# Mutating a nanobody against an Aspergillus crystallin-domain protein

The target is a beta/gamma crystallin 'Greek key' domain-containing protein from Aspergillus.

Target sequence: MRSSSFLILATALLPSAFARILSEVGTLYSGPNANGYKQWAKIDGRCRRLNPRLAENVGSLYIGEGASCDLFEDTRCEKYVYEVKPTGEDNLFDSGVGYISNSVRCDYFKDVYRVQDF

Starting nanobody, numbered sequentially rather than by an antibody scheme: QVQLVESGGGLVQAGGSLRLSCAASGLTFPIHYAGWFRQAPGKEREFVAAISWDGRTKYADSVKGRFTISRDNSKNTQYLQMNSLKPEDTAVYYCAAFVPTTYKPPDVWQYWGQGTQVTVSS

Predicted starting complex, target first:
Amino acid sequence: MRSSSFLILATALLPSAFARILSEVGTLYSGPNANGYKQWAKIDGRCRRLNPRLAENVGSLYIGEGASCDLFEDTRCEKYVYEVKPTGEDNLFDSGVGYISNSVRCDYFKDVYRVQDF
Amino acid sequence: QVQLVESGGGLVQAGGSLRLSCAASGLTFPIHYAGWFRQAPGKEREFVAAISWDGRTKYADSVKGRFTISRDNSKNTQYLQMNSLKPEDTAVYYCAAFVPTTYKPPDVWQYWGQGTQVTVSS
């Protein structure tokens, strides 16, 4: 009789970080409260010029947990205006940010973990 | 050190006009955007108007057609002409300046005045 030892897969608890499903885009609107014309901005750390309907006319912006979007006065993401943090801003006109922004760059925080990565 | 000082506030009847001024001192570089904000009692500060270094203007919807922003770069002074004033325009008015940077600043508008009261009676 041959006895076979099976390796029991040990379940290891991950460190204190929680894996989550993260959005892949930030969403910009020309009006407050998700109204008006929409533009997506991929969360990839690359500069995106705002579409003509959103240039100097960003009413709201939404971004999921684990990421943020920077707004810039120029079209090449060189002159900072504002960082939009999770979960977004319902009205960027009240602060003047939406009237002076011409490009956007969204990226994950450097220590974020995605469900797909496990 | 940069200072912004508002003047021209006061009490005015509804339908009247006021002209606010904001003088800047201590600057060694031009202001990219000059702006006006207001704060009514119990409300958050809100944007009113801005003018870029090249004269482009933006206005909050609530003031379009009634308010006019202008600037005189030779005097480092910006102005807000307020016409057809309503009781809803009652607030402390602040001038502000935006100077772009290549790194994240802690605040969007880097320089602020102390505010001037505008009161519009019915």

All structures and binding effects here are computed predictions, not measurements.

## 1. F29D

Q: How would you characterise the impact of F29D on the bound state?

A: Its predicted stability is about the same. Neither Phe29 nor Asp29, in the binder's CDR1, keeps a lasting contact with the target, which may explain the tolerance. Elsewhere, binder Pro105 comes to rest against target Tyr80, without evident benefit. The starting design remains the baseline.

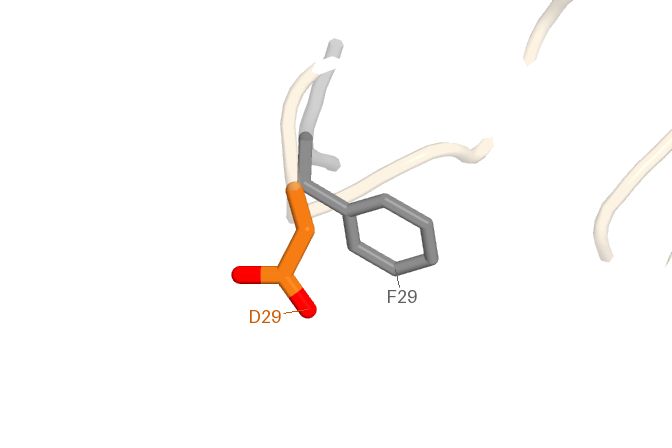
F29D, with the old side chain gray and the new one orange; target residues, blue in close-ups, are too distant to appear here. Only one of the repeated predictions is pictured each time, with dashes for its possible hydrogen bonds; the discussion ignores those that don't recur across predictions.

## 2. Y103A

Q: Tell me whether Y103A affects how the binder binds the target.

A: It seems to: predicted binding weakens. Tyr103 in CDR3 only grazes target Tyr80, yet the alanine variant cannot be placed reliably. So light a contact hardly explains the loss; perhaps the ring helps shape the loop.

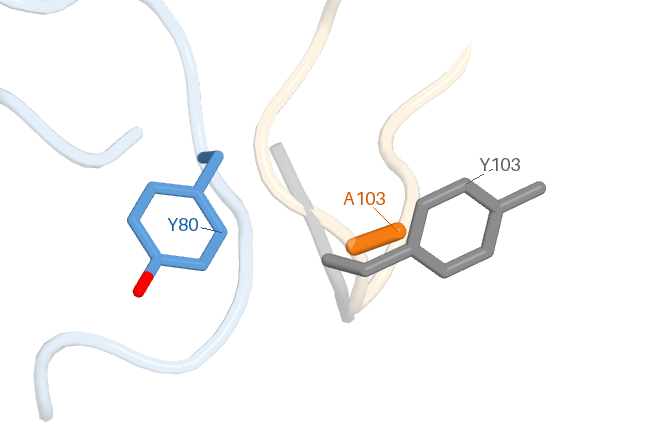
Y103A beside target Tyr80.

## 3. F98M

Q: Could F98M cost the binder some of its grip on the target?

A: Yes, the modelled grip loosens sharply. Phe98 in CDR3 lies against target Glu73, Val81 and Ile100, whereas methionine leaves the binding geometry uncertain. A flexible hydrophobic chain apparently cannot stand in for the ring.

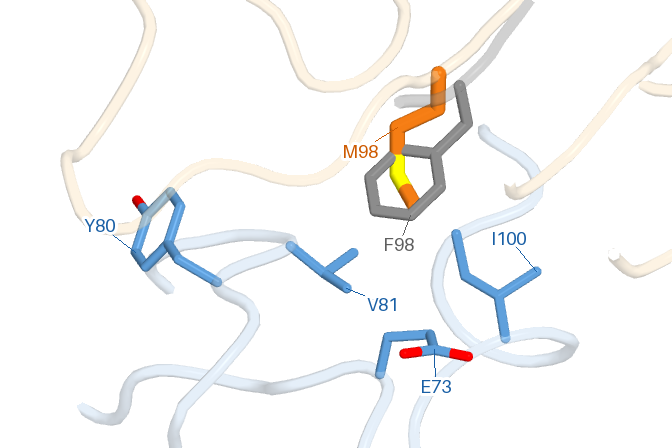
F98M among target Glu73, Tyr80, Val81 and Ile100.

## 4. K104L

Q: Tell me whether the K104L variant gains or loses affinity for the target.

A: It loses a great deal of predicted affinity. Lys104 in CDR3 forms salt bridges with target Asp70 and Glu83 and leans on target Tyr80. Leucine has no charge to offer those carboxylates, which is probably why no convincing complex emerges.

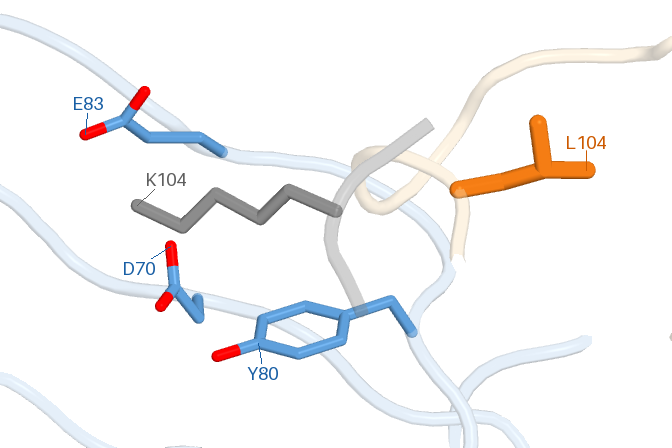
K104L laid onto the baseline's pose, with target Asp70, Tyr80 and Glu83.

## 5. K104F

Q: Can I order K104F without worrying about losing binding?

A: No, binding is expected to drop steeply. Phenylalanine could in principle stack on target Tyr80, but this variant also lacks a dependable docking arrangement. Both hydrophobic replacements suggest that the binder needs the charge of Lys104 opposite target Asp70 and Glu83.

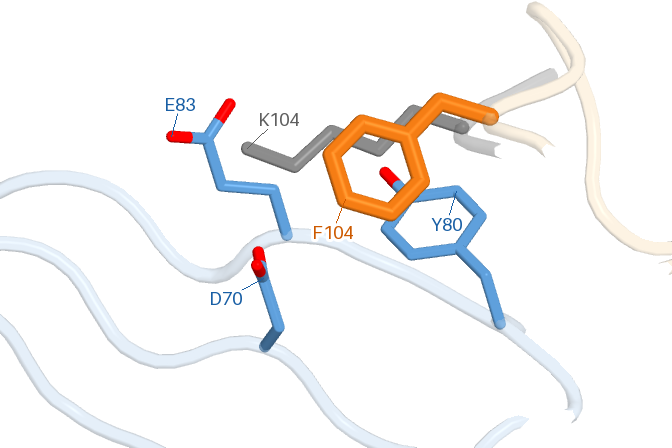
K104F with target Asp70, Tyr80 and Glu83.

## 6. T102V

Q: What is the impact of T102V on the bound state?

A: The bound state is predicted to be destabilised. Thr102 in CDR3 merely brushes target Glu78 and Tyr80, but with valine the binder's placement becomes unclear. The two side chains are similar in shape, so the hydroxyl may matter, possibly for loop conformation.

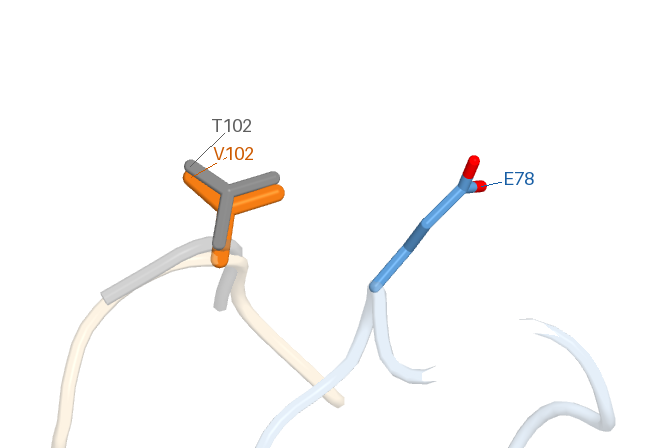
T102V near target Glu78.

## 7. R56L

Q: Tell me whether R56L affects binding to the target.

A: It seems to: computed binding weakens greatly. Binder Arg56, in CDR2, forms a salt bridge with target Glu56. Leucine cannot make that pair and gives no trustworthy bound structure, suggesting another electrostatic anchor.

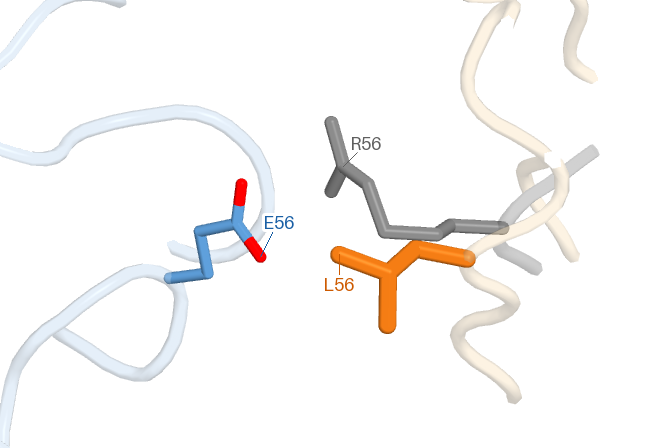
The binder's R56L mutation opposite target Glu56.

## 8. Y59F

Q: Could Y59F cost the binder some of its grip?

A: No, the predicted grip tightens. This CDR2 position only skims target Tyr99, with or without its hydroxyl, so the contacts do not explain the gain. Y59F joins the baseline.

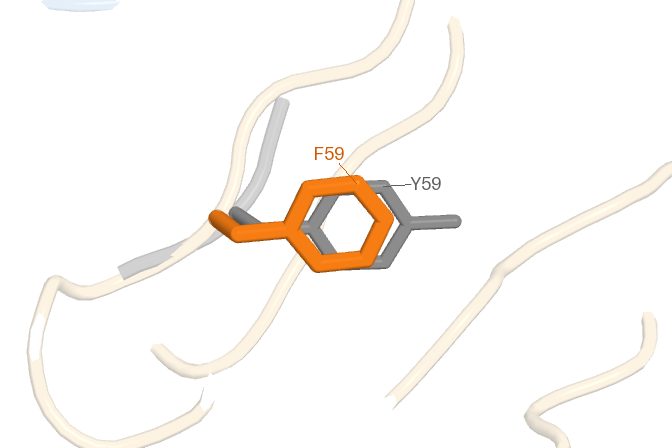
Y59F, with no target residue near enough to be drawn.

## 9. P100S

Q: Does the P100S variant gain or lose affinity?

A: It loses heavily in predicted affinity. Pro100 in CDR3 sits against target Lys79, while the serine variant finds no well-defined binding mode. Proline restricts the backbone, so the mutation may sacrifice loop rigidity as well as packing.

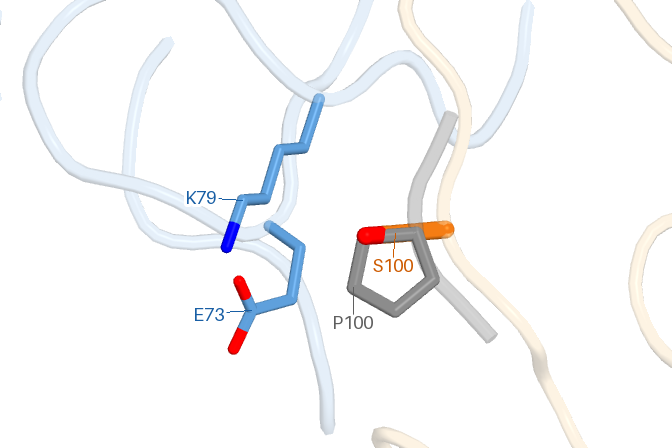
P100S with target Glu73 and Lys79.

## 10. F98R

Q: Can I order F98R without worrying about losing binding?

A: Yes, binding is predicted to improve. Arg98 keeps the ring's contacts with target Val81 and Ile100, forms a salt bridge with target Glu73 and hydrogen-bonds to the backbone of target Tyr80. Methionine offered neither polar interaction, which probably explains why these two flexible side chains fare so differently. F98R joins Y59F in the baseline.

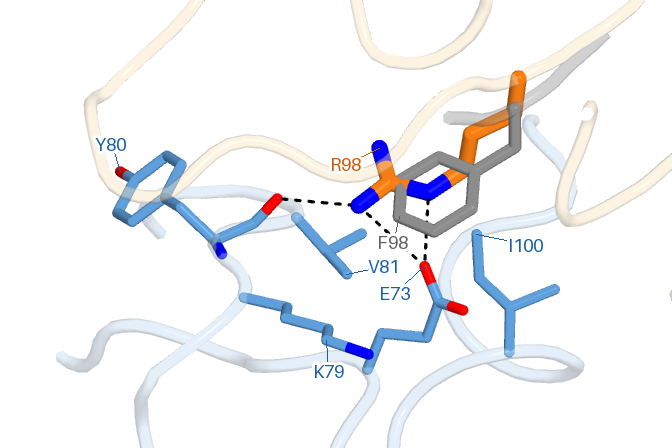
F98R among target Glu73, Lys79, Tyr80, Val81 and Ile100.

## 11. R56K

Q: How would you characterise the impact of R56K on the bound state?

A: The modelled bound state is destabilised. Binder Lys56 retains the salt bridge with target Glu56, so no lost contact accounts for this. Arginine's broader charged group may engage the carboxylate better in this background.

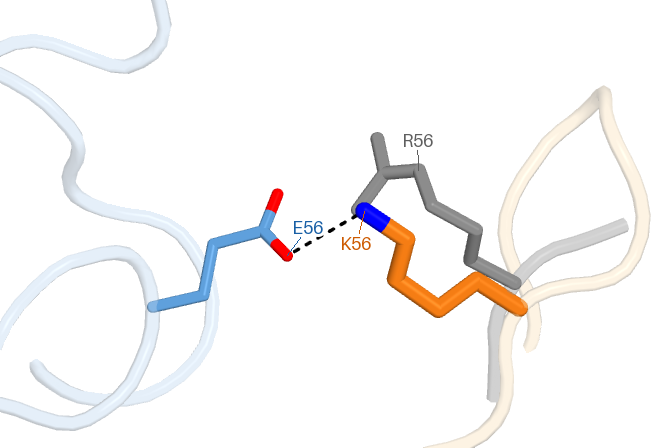
The binder's R56K mutation beside target Glu56.

## 12. W53S/R56K/V108A

Q: Tell me whether W53S/R56K/V108A affects how the binder binds.

A: It seems to: predicted binding improves. In CDR2, neither Trp53 nor Ser53 holds a steady target contact, while Lys56 keeps the salt bridge to target Glu56 and also nestles against it. In CDR3, Val108 touches target Tyr82 and Val97, whereas the smaller Ala108 meets target Val81.

R56K alone is unfavourable, so the gain presumably involves one or both other mutations, but neither is isolated. All three enter the baseline.

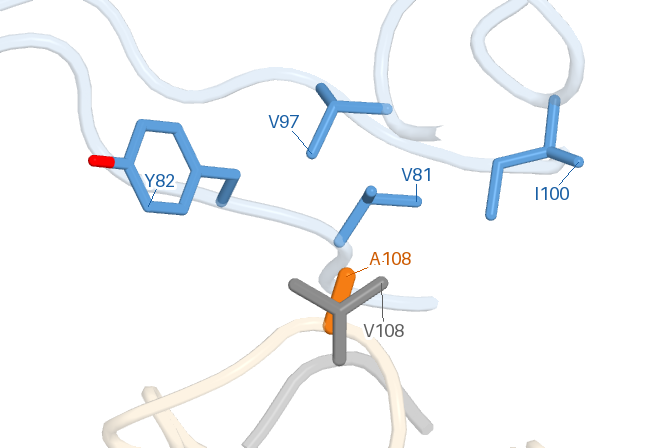
V108A with target Val81, Tyr82, Val97 and Ile100.

## 13. Y33R

Q: Could Y33R cost the binder some of its hold on the target?

A: Yes, the computed hold loosens severely. Tyr33 in CDR1 rests on target Glu73 and Ile100. Arg33 still reaches Ile100 and gains a salt bridge to Glu73, but binder His32 loses its hydrogen bond to that glutamate. With binder Arg98 already paired there, another arginine may overcrowd the site with positive charge.

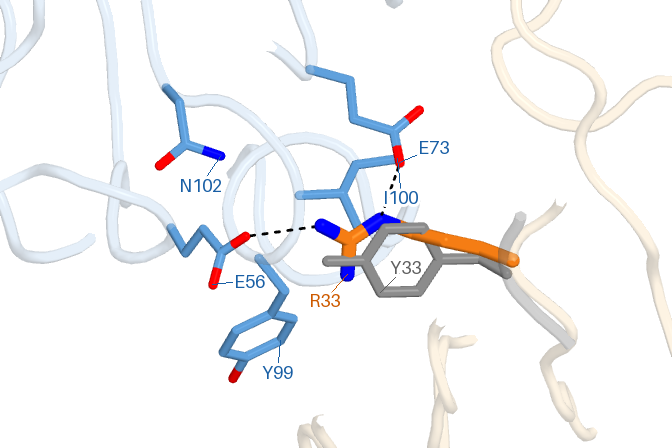
Y33R among target Glu56, Glu73, Tyr99, Ile100 and Asn102.

## 14. T102K

Q: Tell me whether the T102K variant gains or loses affinity.

A: It loses much of its modelled affinity. Binder Thr102 lightly touches target Glu78, yet lysine yields no reliable complex despite its complementary charge. Together with T102V, this hints that the loop prefers a small polar residue here.

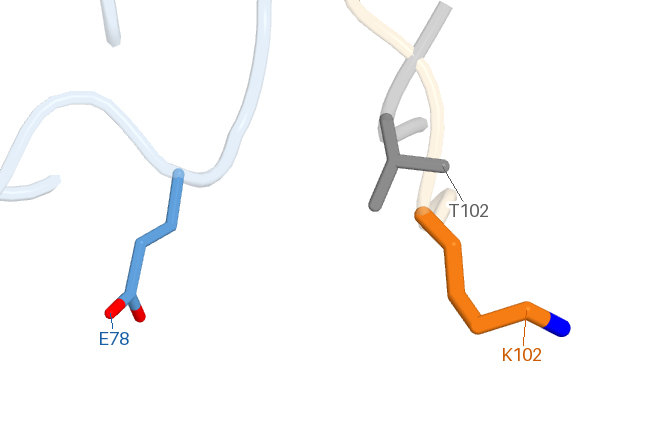
T102K laid onto the baseline's pose, near target Glu78.

## 15. T101D

Q: Can I order T101D without risking binding?

A: No, binding is predicted to drop. Thr101 in CDR3 presses against target Tyr80, and their backbones share a hydrogen bond. Asp101 keeps neither contact, and binder Lys104 loses its salt bridge to target Glu83. This acidic surface may repel the added negative charge, shifting the loop.

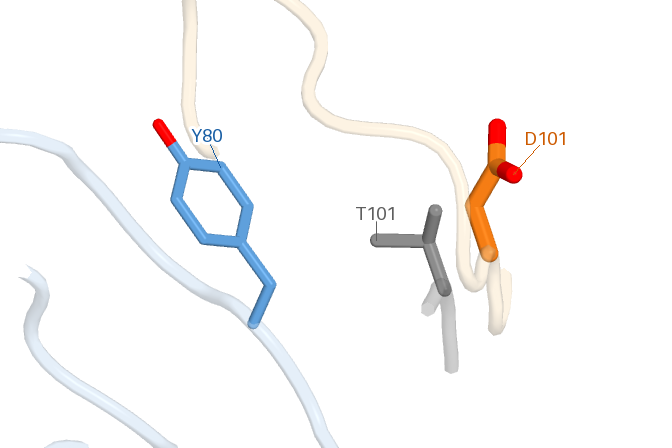
T101D beside target Tyr80.

## 16. H32R/T101E/Y103F

Q: What does H32R/T101E/Y103F do to the bound state?

A: It is predicted to destabilise it greatly. In CDR1, Arg32 replaces histidine's hydrogen bond to target Glu73 with a salt bridge. In CDR3, Glu101 gives up the backbone bond and packing with target Tyr80 and only grazes target Lys79, while Phe103 loses its faint contact with Tyr80. Binder Trp109 gains a contact with target Ile100.

The trouble at position 101 echoes T101D, but the loss cannot be assigned to any one mutation.

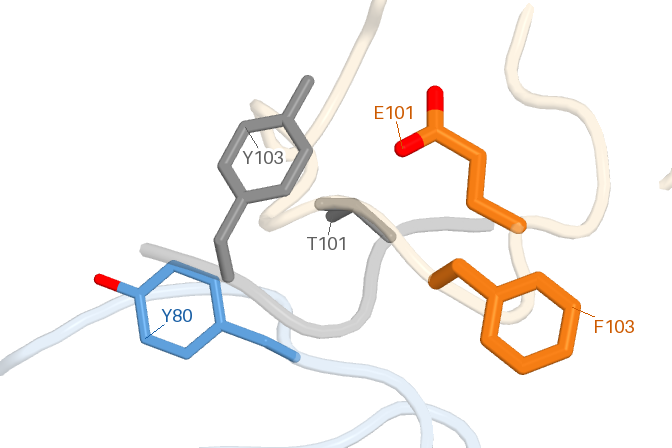
T101E and Y103F with target Tyr80.

## 17. T101R

Q: Tell me whether T101R affects binding.

A: It doesn't appear to: predicted binding is about level. Binder Arg101 loses threonine's packing against target Tyr80 but preserves the backbone hydrogen bond. Both acidic replacements lose that bond, suggesting that it matters more than the packing. The baseline keeps Thr101.

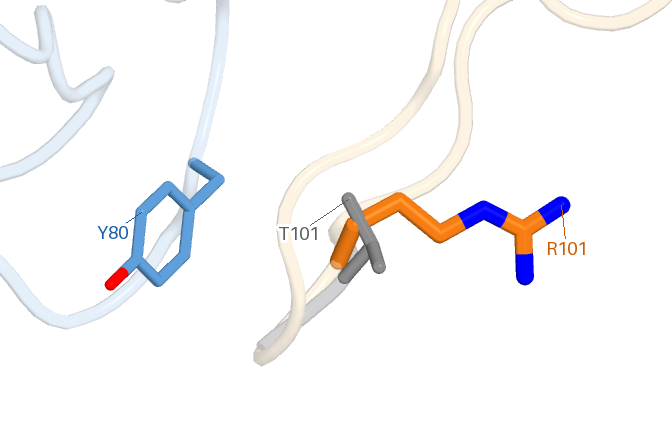
T101R beside target Tyr80.

## 18. W109Y

Q: Could W109Y cost the binder some of its grip on the target?

A: Yes, the predicted grip loosens drastically. Trp109 in CDR3 hydrogen-bonds to the backbone of target Ser95, and with tyrosine the complex is no longer modelled with confidence. Tyrosine can also donate a hydrogen bond, but probably cannot match the indole's geometry and bulk.

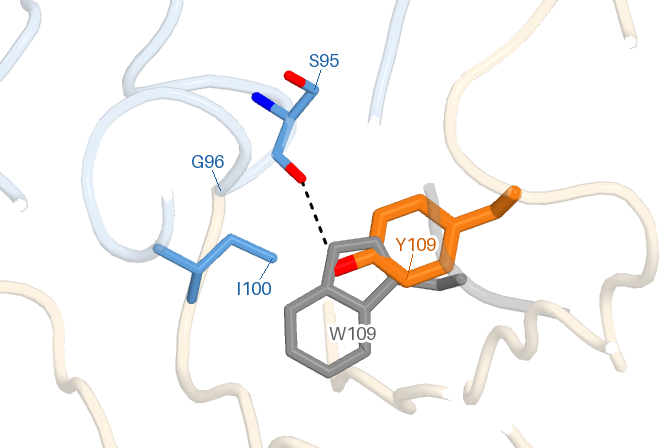
W109Y with target Ser95, Gly96 and Ile100.

## What this target wants from a binder

The best design carries W53S/R56K/Y59F/F98R/V108A. Its interface is modelled confidently, and it is predicted to bind far better than the starting nanobody.

Final sequence: QVQLVESGGGLVQAGGSLRLSCAASGLTFPIHYAGWFRQAPGKEREFVAAISSDGKTKFADSVKGRFTISRDNSKNTQYLQMNSLKPEDTAVYYCAARVPTTYKPPDAWQYWGQGTQVTVSS

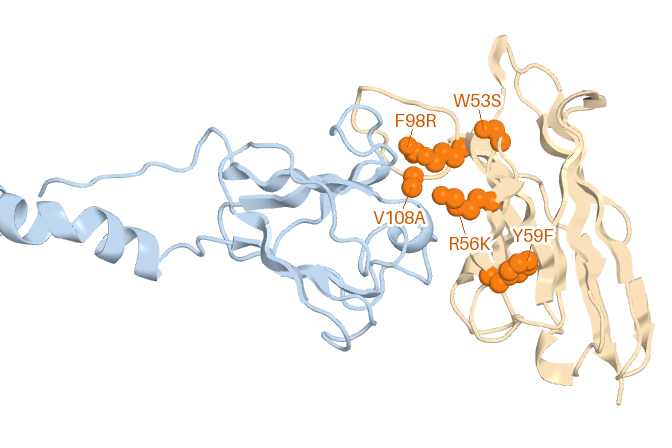
The final complex, with the target pale blue, the binder pale orange and the side chains that differ from the start as orange spheres.

The predictions favour well-placed positive charges facing the target's acidic residues: Lys104 against Asp70 and Glu83, Arg98 against Glu73, and a basic residue at binder position 56 against Glu56. Arginine beats lysine at 56 in the direct comparison, although the best design carries lysine alongside Ser53 and Ala108. Binder Phe59 is also favoured, for reasons the contacts leave open.

In CDR3, they favour rigid Pro100, small polar Thr102, Tyr103, the indole of Trp109, and a residue at 101, threonine or arginine, that keeps the backbone bond to target Tyr80. Binder Phe37 and Phe47 cover the target's Asp94–Gly96 loop, and binder Lys58 also pairs with target Glu56, but no variant tests these positions.

The predictions disfavour hydrophobic replacements at binder positions 56 and 104, methionine at 98 and an acidic residue at 101. They also argue against adding positive charge merely because a target carboxylate is near: arginine at 33 and lysine at 102 both sharply weaken modelled binding.